# Substitutions in a minibinder against the molybdopterin synthase sulfur carrier subunit

The target is the molybdopterin synthase sulfur carrier subunit from Planctomycetota.

Target sequence: MKVRVLFFASVADAAGTRSLDAELGNRATVADLRRKLEKDRPRLAGRLGKCAAAVNTVVVSPARALADGDEVAFLPPVSGGAE

Starting binder: SREEARRLVEAFANLVDYAFEEKYGSSRNSRGYRARAAQARSKLEQLVREGASLDRIHDAMDRFIEKLEQ

Computed backbone of the complex, before any changes:
């Protein structure tokens, strides 16, 4: 299946793009997508697990199953002191 | 497209609301950051109504996040 991925803020910088399309196996979850993206893009390693995720604008858990044509967005943690 | 822009802003706003509730939802100051988040959403939605490019909308989102992290 194919999904559209959107990256916000510093995670877009790490990804090198604001968006991309990702190919996934059947029954893939948001957690599976995170693992694939981190494997494919070393600068994302360790970052997506900390992000909040939304599927088709709805905030979801990492266990959310994905479907073909879904849009998955990632926002890094909002912190007053993270550096 | 305008529909792409609308989805982009909605996803961003929902994620920001979630992130703030997780960090500050039990705080007595939660009204302040909710008001700032609502203002940012309103500005972003205005950009969508005006037909702003996705690049301009992303730039506005980046500026908002930068202000929050000050």
């Amino acid at each position: 299946m194919k999904v559209r991925v959107l990256f916000f803020a510093s995670v877009a910088d790490a990804a090198g793009t604001r968006s991309l399309d990702a190919e996934l196996g059947n029954r893939a979850t948001v957690a599976d997508l995170r693992r694939k993206l981190e494997k494919d893009r070393p600068r994302l390693a360790g970052r997506l697990g900390k992000c909040a995720a939304a599927v088709n604008t709805v905030v979801v858990s990492p266990a959310r199953a994905l479907a073909d044509g879904d849009e998955v967005a990632f926002l890094p943690p909002v912190s007053g002191g993270a550096e | 497209s305008r529909e792409e822009a609308r989805r982009l802003v909605e996803a961003f706003a929902n994620l920001v609301d979630y992130a703030f509730e997780e960090k500050y939802g039990s705080s007595r100051n939660s009204r302040g950051y909710r008001a700032r988040a609502a203002q940012a959403r309103s500005k972003l939605e205005q950009l969508v109504r005006e037909g702003a490019s996705l690049d301009r909308i992303h730039d506005a989102m980046d500026r908002f996040i930068e202000k929050l992290e000050q």

Every structure here is modelled, and every verdict on binding is a prediction drawn from those models rather than a measurement.

1. What happens with phenylalanine in place of both Leu8 and Ala19 and leucine in place of Phe12 in the binder's first helix, plus proline in place of Asp55 in its third? The mutant is strongly disfavored by the calculation. The original residues touch the target's Phe8, Leu75 and Val78 and form a salt bridge with its Arg18, whereas the mutant cannot be placed reliably on the target. No single substitution can be blamed, and the starting design remains the incumbent.

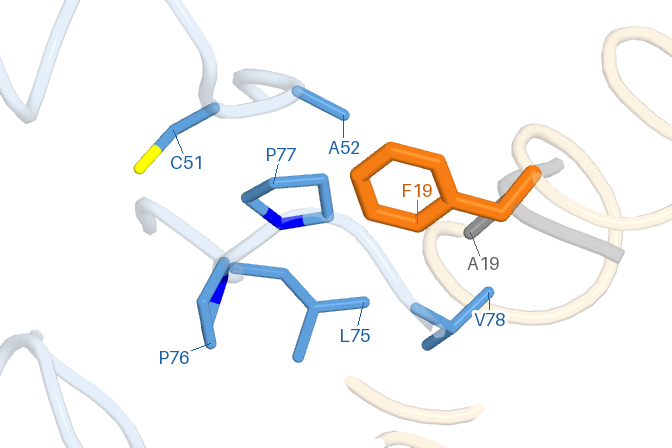
Phenylalanine (orange) in place of Ala19 (gray), with target residues in blue, including Ala52, Leu75 and Val78. Throughout, dashed lines are the polar contacts of just the one model drawn; the text counts only contacts that most of the models share.

2. How does the binder fare with lysine in place of Asn29, alanine in place of Ser30, phenylalanine in place of His58 and asparagine in place of Glu69? Together these are predicted to improve binding. Positions 29 and 30, in the second helix, make no lasting target contact before or after. In the third helix, Phe58 lies against the target's Phe8 and Arg18, as histidine does. Where Glu69 only grazes the target's Ser79 and Gly80, Asn69 forms hydrogen bonds with Ser79, including its backbone. These bonds may help, but no substitution is tested alone. Although binder Arg7 loses its packing against target Glu71, all four pass into the new incumbent.

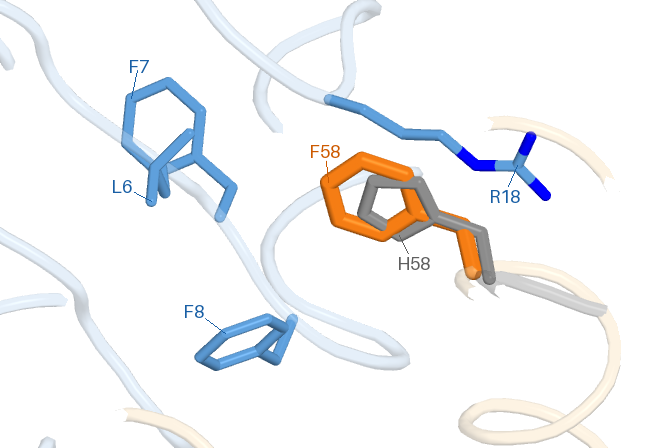
Phenylalanine in place of His58, with the target's Leu6, Phe7, Phe8 and Arg18.

3. Does isoleucine in place of Leu8, in the first helix, make a difference? Predicted binding is about the same. Both side chains rest against the target's Phe8, which seems to accept either branching pattern. The incumbent keeps leucine.

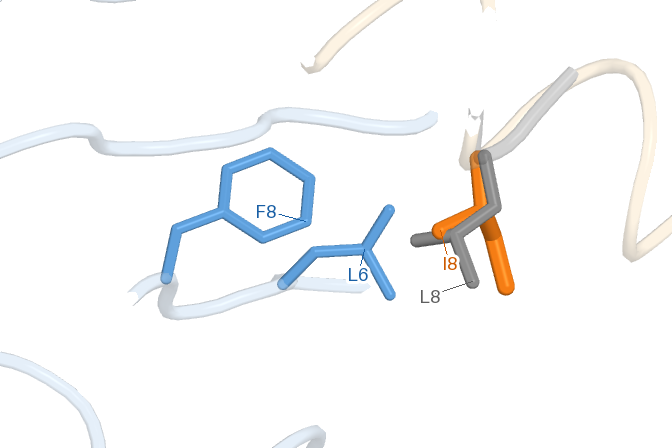
Isoleucine in place of Leu8, with the target's Leu6 and Phe8.

4. What about glutamate in place of Asp55, in the third helix? The calculation has no real preference. Either acid forms a salt bridge with the target's Arg18, so the extra length appears to add nothing. Asp55 stays.

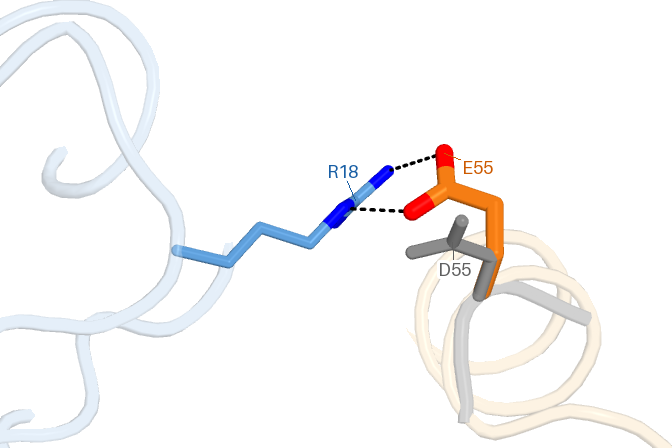
Glutamate in place of Asp55, with the target's Arg18.

5. What comes of asparagine in place of Asp62, farther along that helix? It is predicted to impair binding. A salt bridge with the target's Arg18 gives way to a hydrogen bond with the backbone of its Ala9. The two side chains are similar in size, which suggests that the charge is worth more than the new bond. The incumbent stands.

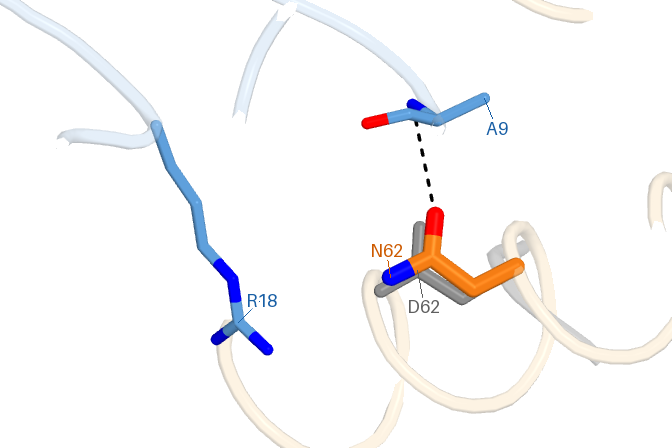
Asparagine in place of Asp62, with the target's Ala9 and Arg18.

6. How does methionine in place of Phe12 suit the first helix? The calculation strongly disfavors it. Phenylalanine touches both Phe8 and Leu75 on the target's strands, while methionine reaches only Phe8. The binder's Val16 and Ile65 pick up contact with Leu75, and its Asn69 gains a backbone hydrogen bond to target Ser79, without making up the loss. A flexible chain probably fills this space less well than a flat ring, and Phe12 is retained.

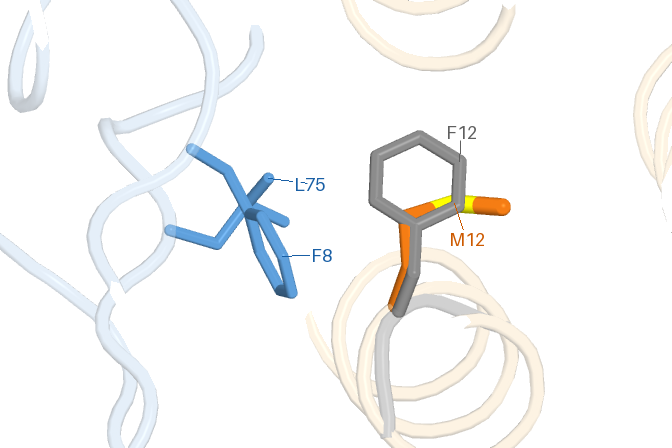
Methionine in place of Phe12, with the target's Phe8 and Leu75.

7. What does leucine in place of Ala37 do in the second helix? It is predicted to improve binding. Neither residue holds a contact with the target, so direct interactions do not explain the result. Elsewhere, binder Val16 comes to rest against target Leu75, and binder Glu4 loses a salt bridge with target Arg4. The larger side chain may adjust how the binder's helices sit together. This mutant becomes the incumbent.

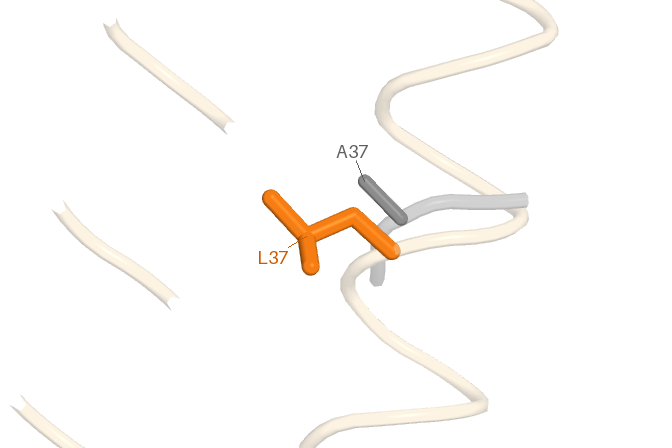
Leucine in place of Ala37, with no target residue near enough to be drawn.

8. How is tyrosine in place of Phe12 received? It is predicted to impair binding severely. Either ring meets the target's Phe8, and binder Tyr24 gains packing against target Ser79, so the contacts offer no clear cause. One possibility is that the added hydroxyl is costly in a snug, nonpolar space. The incumbent is unchanged.

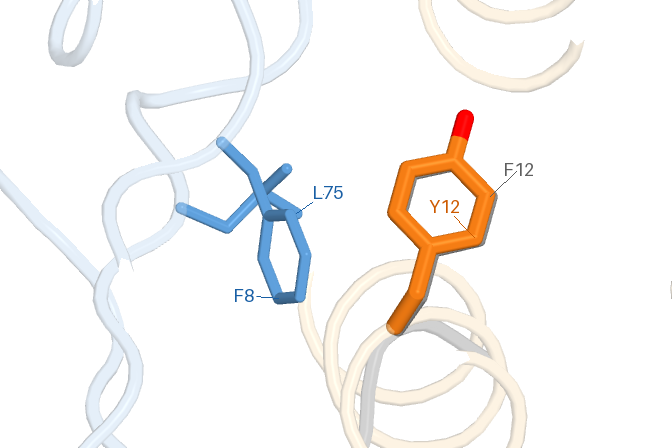
Tyrosine in place of Phe12, with the target's Phe8 and Leu75.

9. And leucine in place of the neighboring Ala11? This mutant is heavily disfavored by the calculation. Alanine touches only the target's Thr57, while leucine also reaches its Phe8 and Ala73. The binder's Asp62 and Ile65 gain contacts with the target's Ala9 and Leu75, respectively, but Asn69 loses a hydrogen bond to target Ser79. The added bulk may shift the binder into a poorer fit despite the extra contacts. Ala11 stays.

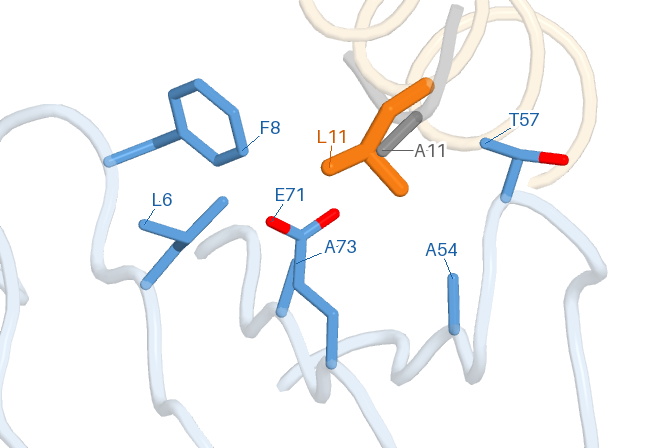
Leucine in place of Ala11, with target residues including Phe8, Thr57 and Ala73.

10. Does reversing a charge, with arginine in place of Glu10, matter? The calculation is essentially indifferent. Both residues lean from the first helix onto the target's uncharged Thr57, a contact that apparently does not depend on their charge. Glu10 is kept.

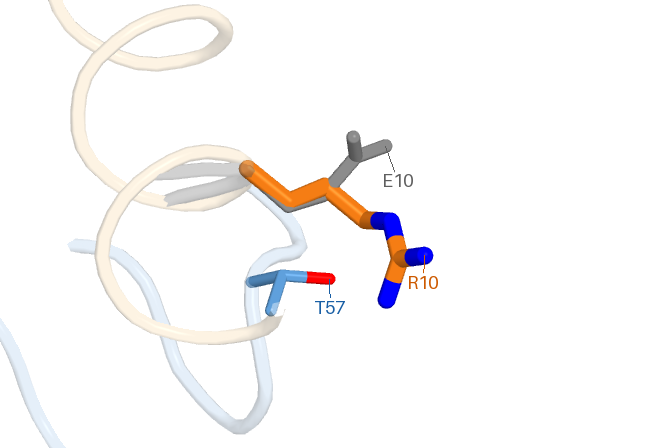
Arginine in place of Glu10, with the target's Thr57.

11. What follows from valine in place of Tyr18, later in the first helix? The substitution is predicted to impair binding. Tyrosine spans the target's Ala52 and Val59, whereas valine touches only Val59 and seems too short to cover this nonpolar patch. New contacts from the binder's Tyr24 and Asn69 to target Ser79 do not compensate, and the incumbent stands.

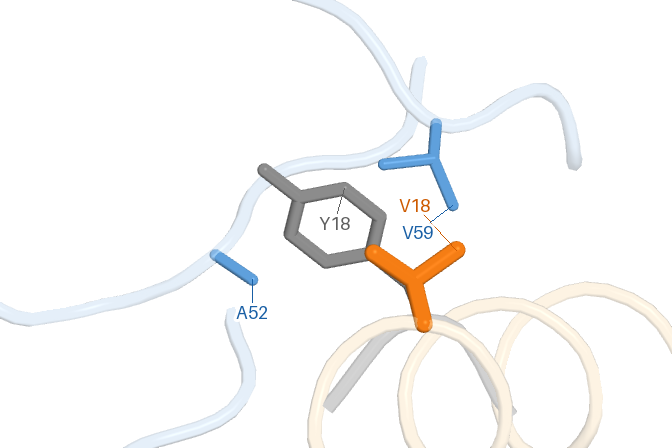
Valine in place of Tyr18, with the target's Ala52 and Val59.

12. How does isoleucine in place of Tyr24, in the same helix, fare? It is disfavored by the calculation. Tyrosine forms a hydrogen bond with the backbone of the target's Ser79, while isoleucine, with no polar group on its side chain, merely brushes the adjacent Gly80. Binder Lys29 also loses touch with target Glu83. The missing hydrogen bond is a likely cause, and Tyr24 remains.

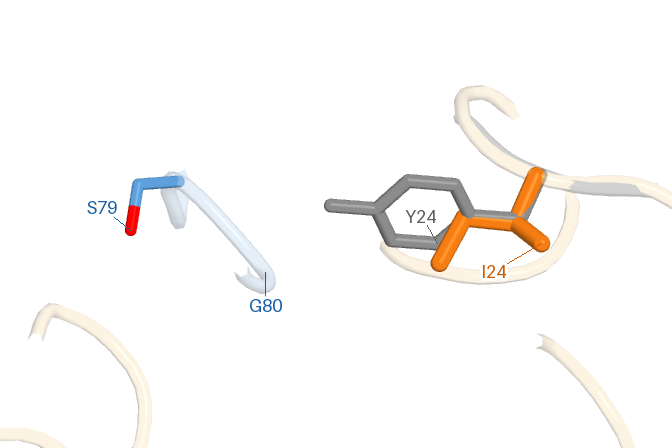
Isoleucine in place of Tyr24, with the target's Ser79 and Gly80.

13. What about phenylalanine in place of Tyr18? Predicted binding hardly changes. The ring still covers the target's Ala52 and Val59, although binder Lys29 parts from target Glu83. Set beside the valine mutant, this suggests that the ring's reach matters and the hydroxyl is dispensable. The incumbent keeps tyrosine.

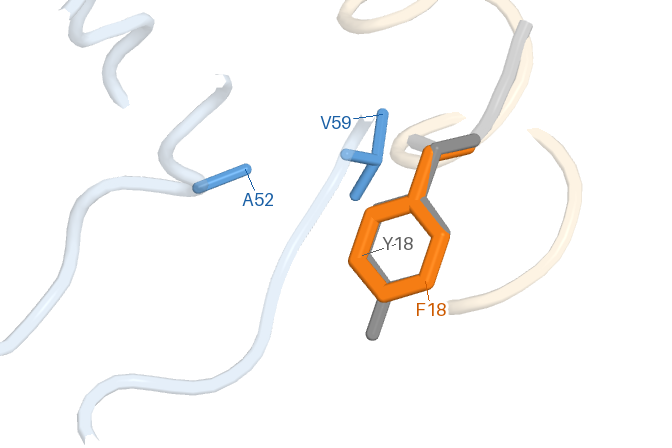
Phenylalanine in place of Tyr18, with the target's Ala52 and Val59.

14. What does leucine in place of Phe12 do on its own? It is predicted to impair binding greatly. Leucine still meets the target's Phe8, but the binder's Val16, Lys23 and Asp55 lose interactions with the target's Leu75, Val78 and Arg18, respectively. Its Leu68 and Asn69 gain backbone hydrogen bonds to the target's Gly80 and Ser79. Such scattered changes suggest that the phenyl ring helps seat the whole binder. Phe12 stays.

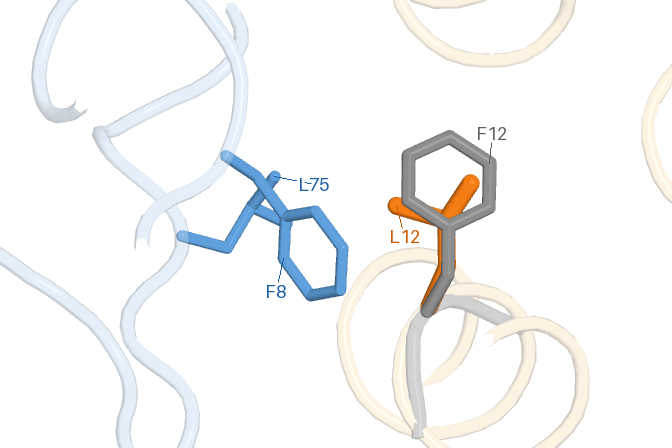
Leucine in place of Phe12, with the target's Phe8 and Leu75.

15. Does histidine in place of Tyr33, in the second helix, change anything? The calculation rates the two about equally. Histidine stays against the target's Gly80 but lacks tyrosine's hydrogen bond to that backbone, and binder Lys29 loses contact with target Glu83. New contacts from the binder's Lys23 and Leu68 to the target's Ser79 and Gly80 may offset this, or the lost ones may matter little. The substitution is not carried forward.

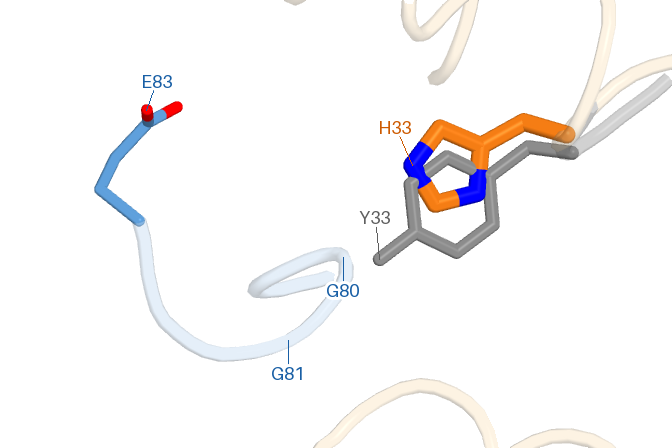
Histidine in place of Tyr33, with the target's Gly80, Gly81 and Glu83.

16. What is the effect of glutamine in place of Phe58, in the third helix? Binding is predicted to stay much the same. Glutamine gives up contact with the target's Phe8, remains against its Arg18 and forms a hydrogen bond with the backbone of its Phe7. A polar contact seems to stand in for a nonpolar one here. Phe58 remains in the incumbent.

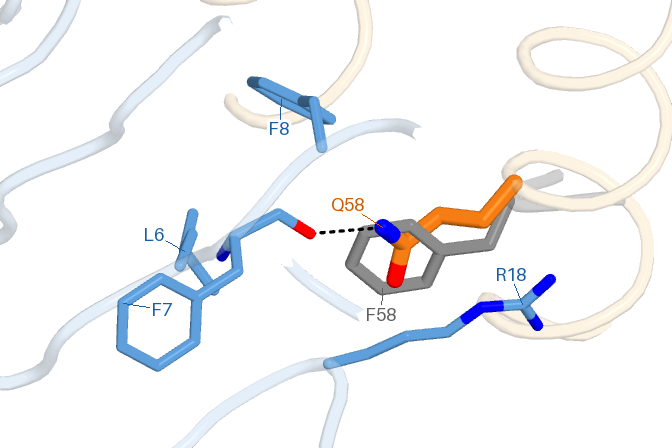
Glutamine in place of Phe58, with the target's Leu6, Phe7, Phe8 and Arg18.

17. How does the binder respond to alanine in place of Lys23, in the first helix? The mutant is neither favored nor disfavored by the calculation. Lysine's hydrogen bonds to the backbone of the target's Val78 and Ser79 disappear, and alanine makes no consistent contact. Either those bonds contribute little or a regained salt bridge between binder Glu4 and target Arg4 balances them. Lys23 is kept.

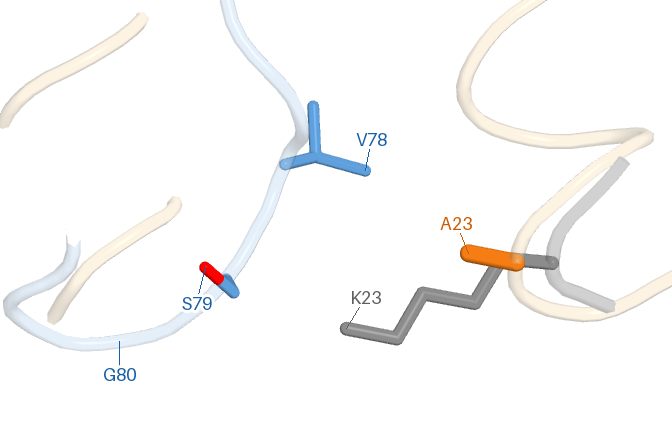
Alanine in place of Lys23, with the target's Val78, Ser79 and Gly80.

18. What comes of leucine in place of Tyr33? It is favored by the calculation. Leucine sits against the target's Gly80 without tyrosine's hydrogen bond, and binder Lys29 now bonds to that backbone while leaving target Glu83. Binder Lys23 loses its bond to target Val78. Histidine also drops the tyrosine bond yet brings no gain, so the benefit may come from a nonpolar side chain that lets Lys29 reach the loop. The substitution joins the incumbent.

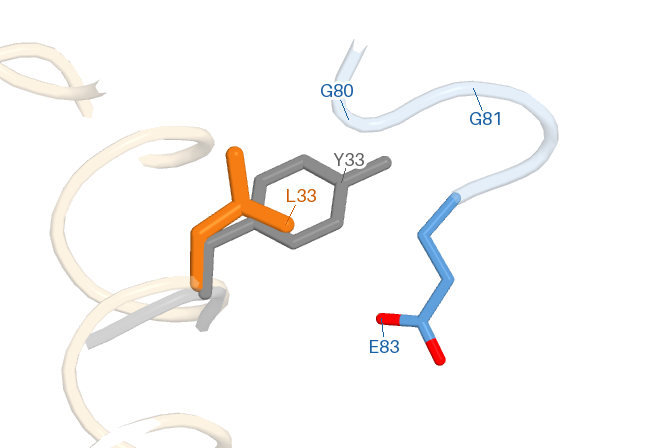
Leucine in place of Tyr33, with the target's Gly80, Gly81 and Glu83.

The best design overall carries lysine in place of Asn29, alanine in place of Ser30, leucine in place of both Tyr33 and Ala37, phenylalanine in place of His58 and asparagine in place of Glu69. It is predicted to bind far better than the starting design, and its interface is modelled with confidence.

Final binder: SREEARRLVEAFANLVDYAFEEKYGSSRKARGLRARLAQARSKLEQLVREGASLDRIFDAMDRFIEKLNQ

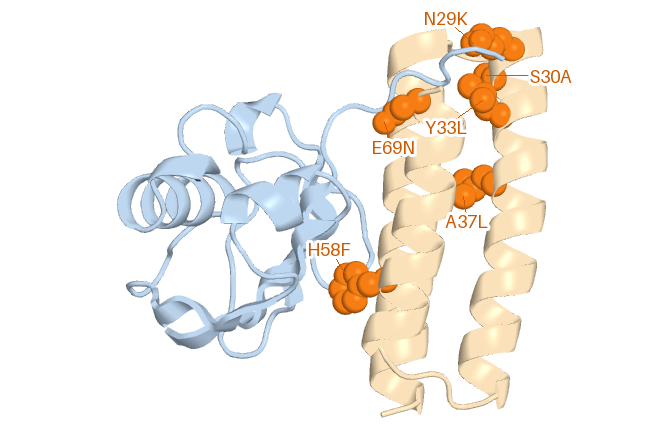
The whole final complex, with the target pale blue, the binder pale orange and the side chains that differ from the start as orange spheres.

What, then, does this target want from a binder? The predictions favor a closely fitted nonpolar face on the first helix, set against the target's strands around Phe8, Ala52 and Leu75. That means phenylalanine at binder position 12, a small residue such as alanine at 11 and an aromatic ring at 18. Binder Leu15 contacts this surface broadly, though no mutant tests it.

Around that core, the favored design offers Asp55, Asp59 and Asp62 to the target's Arg18. It holds the target's glycine-rich tail through hydrogen bonds from Tyr24, Lys29 and Asn69 and from the backbone of Leu68 and Gln70. Leucine is favored at binder positions 33 and 37, the latter apparently acting indirectly, while positions 8, 10, 23 and 58 tolerate the single substitutions tried and 55 accepts either acid.

The predictions argue against methionine, leucine or tyrosine at binder position 12, added bulk at 11, a short side chain at 18, losing the hydrogen bond at 24 and removing the charge at 62.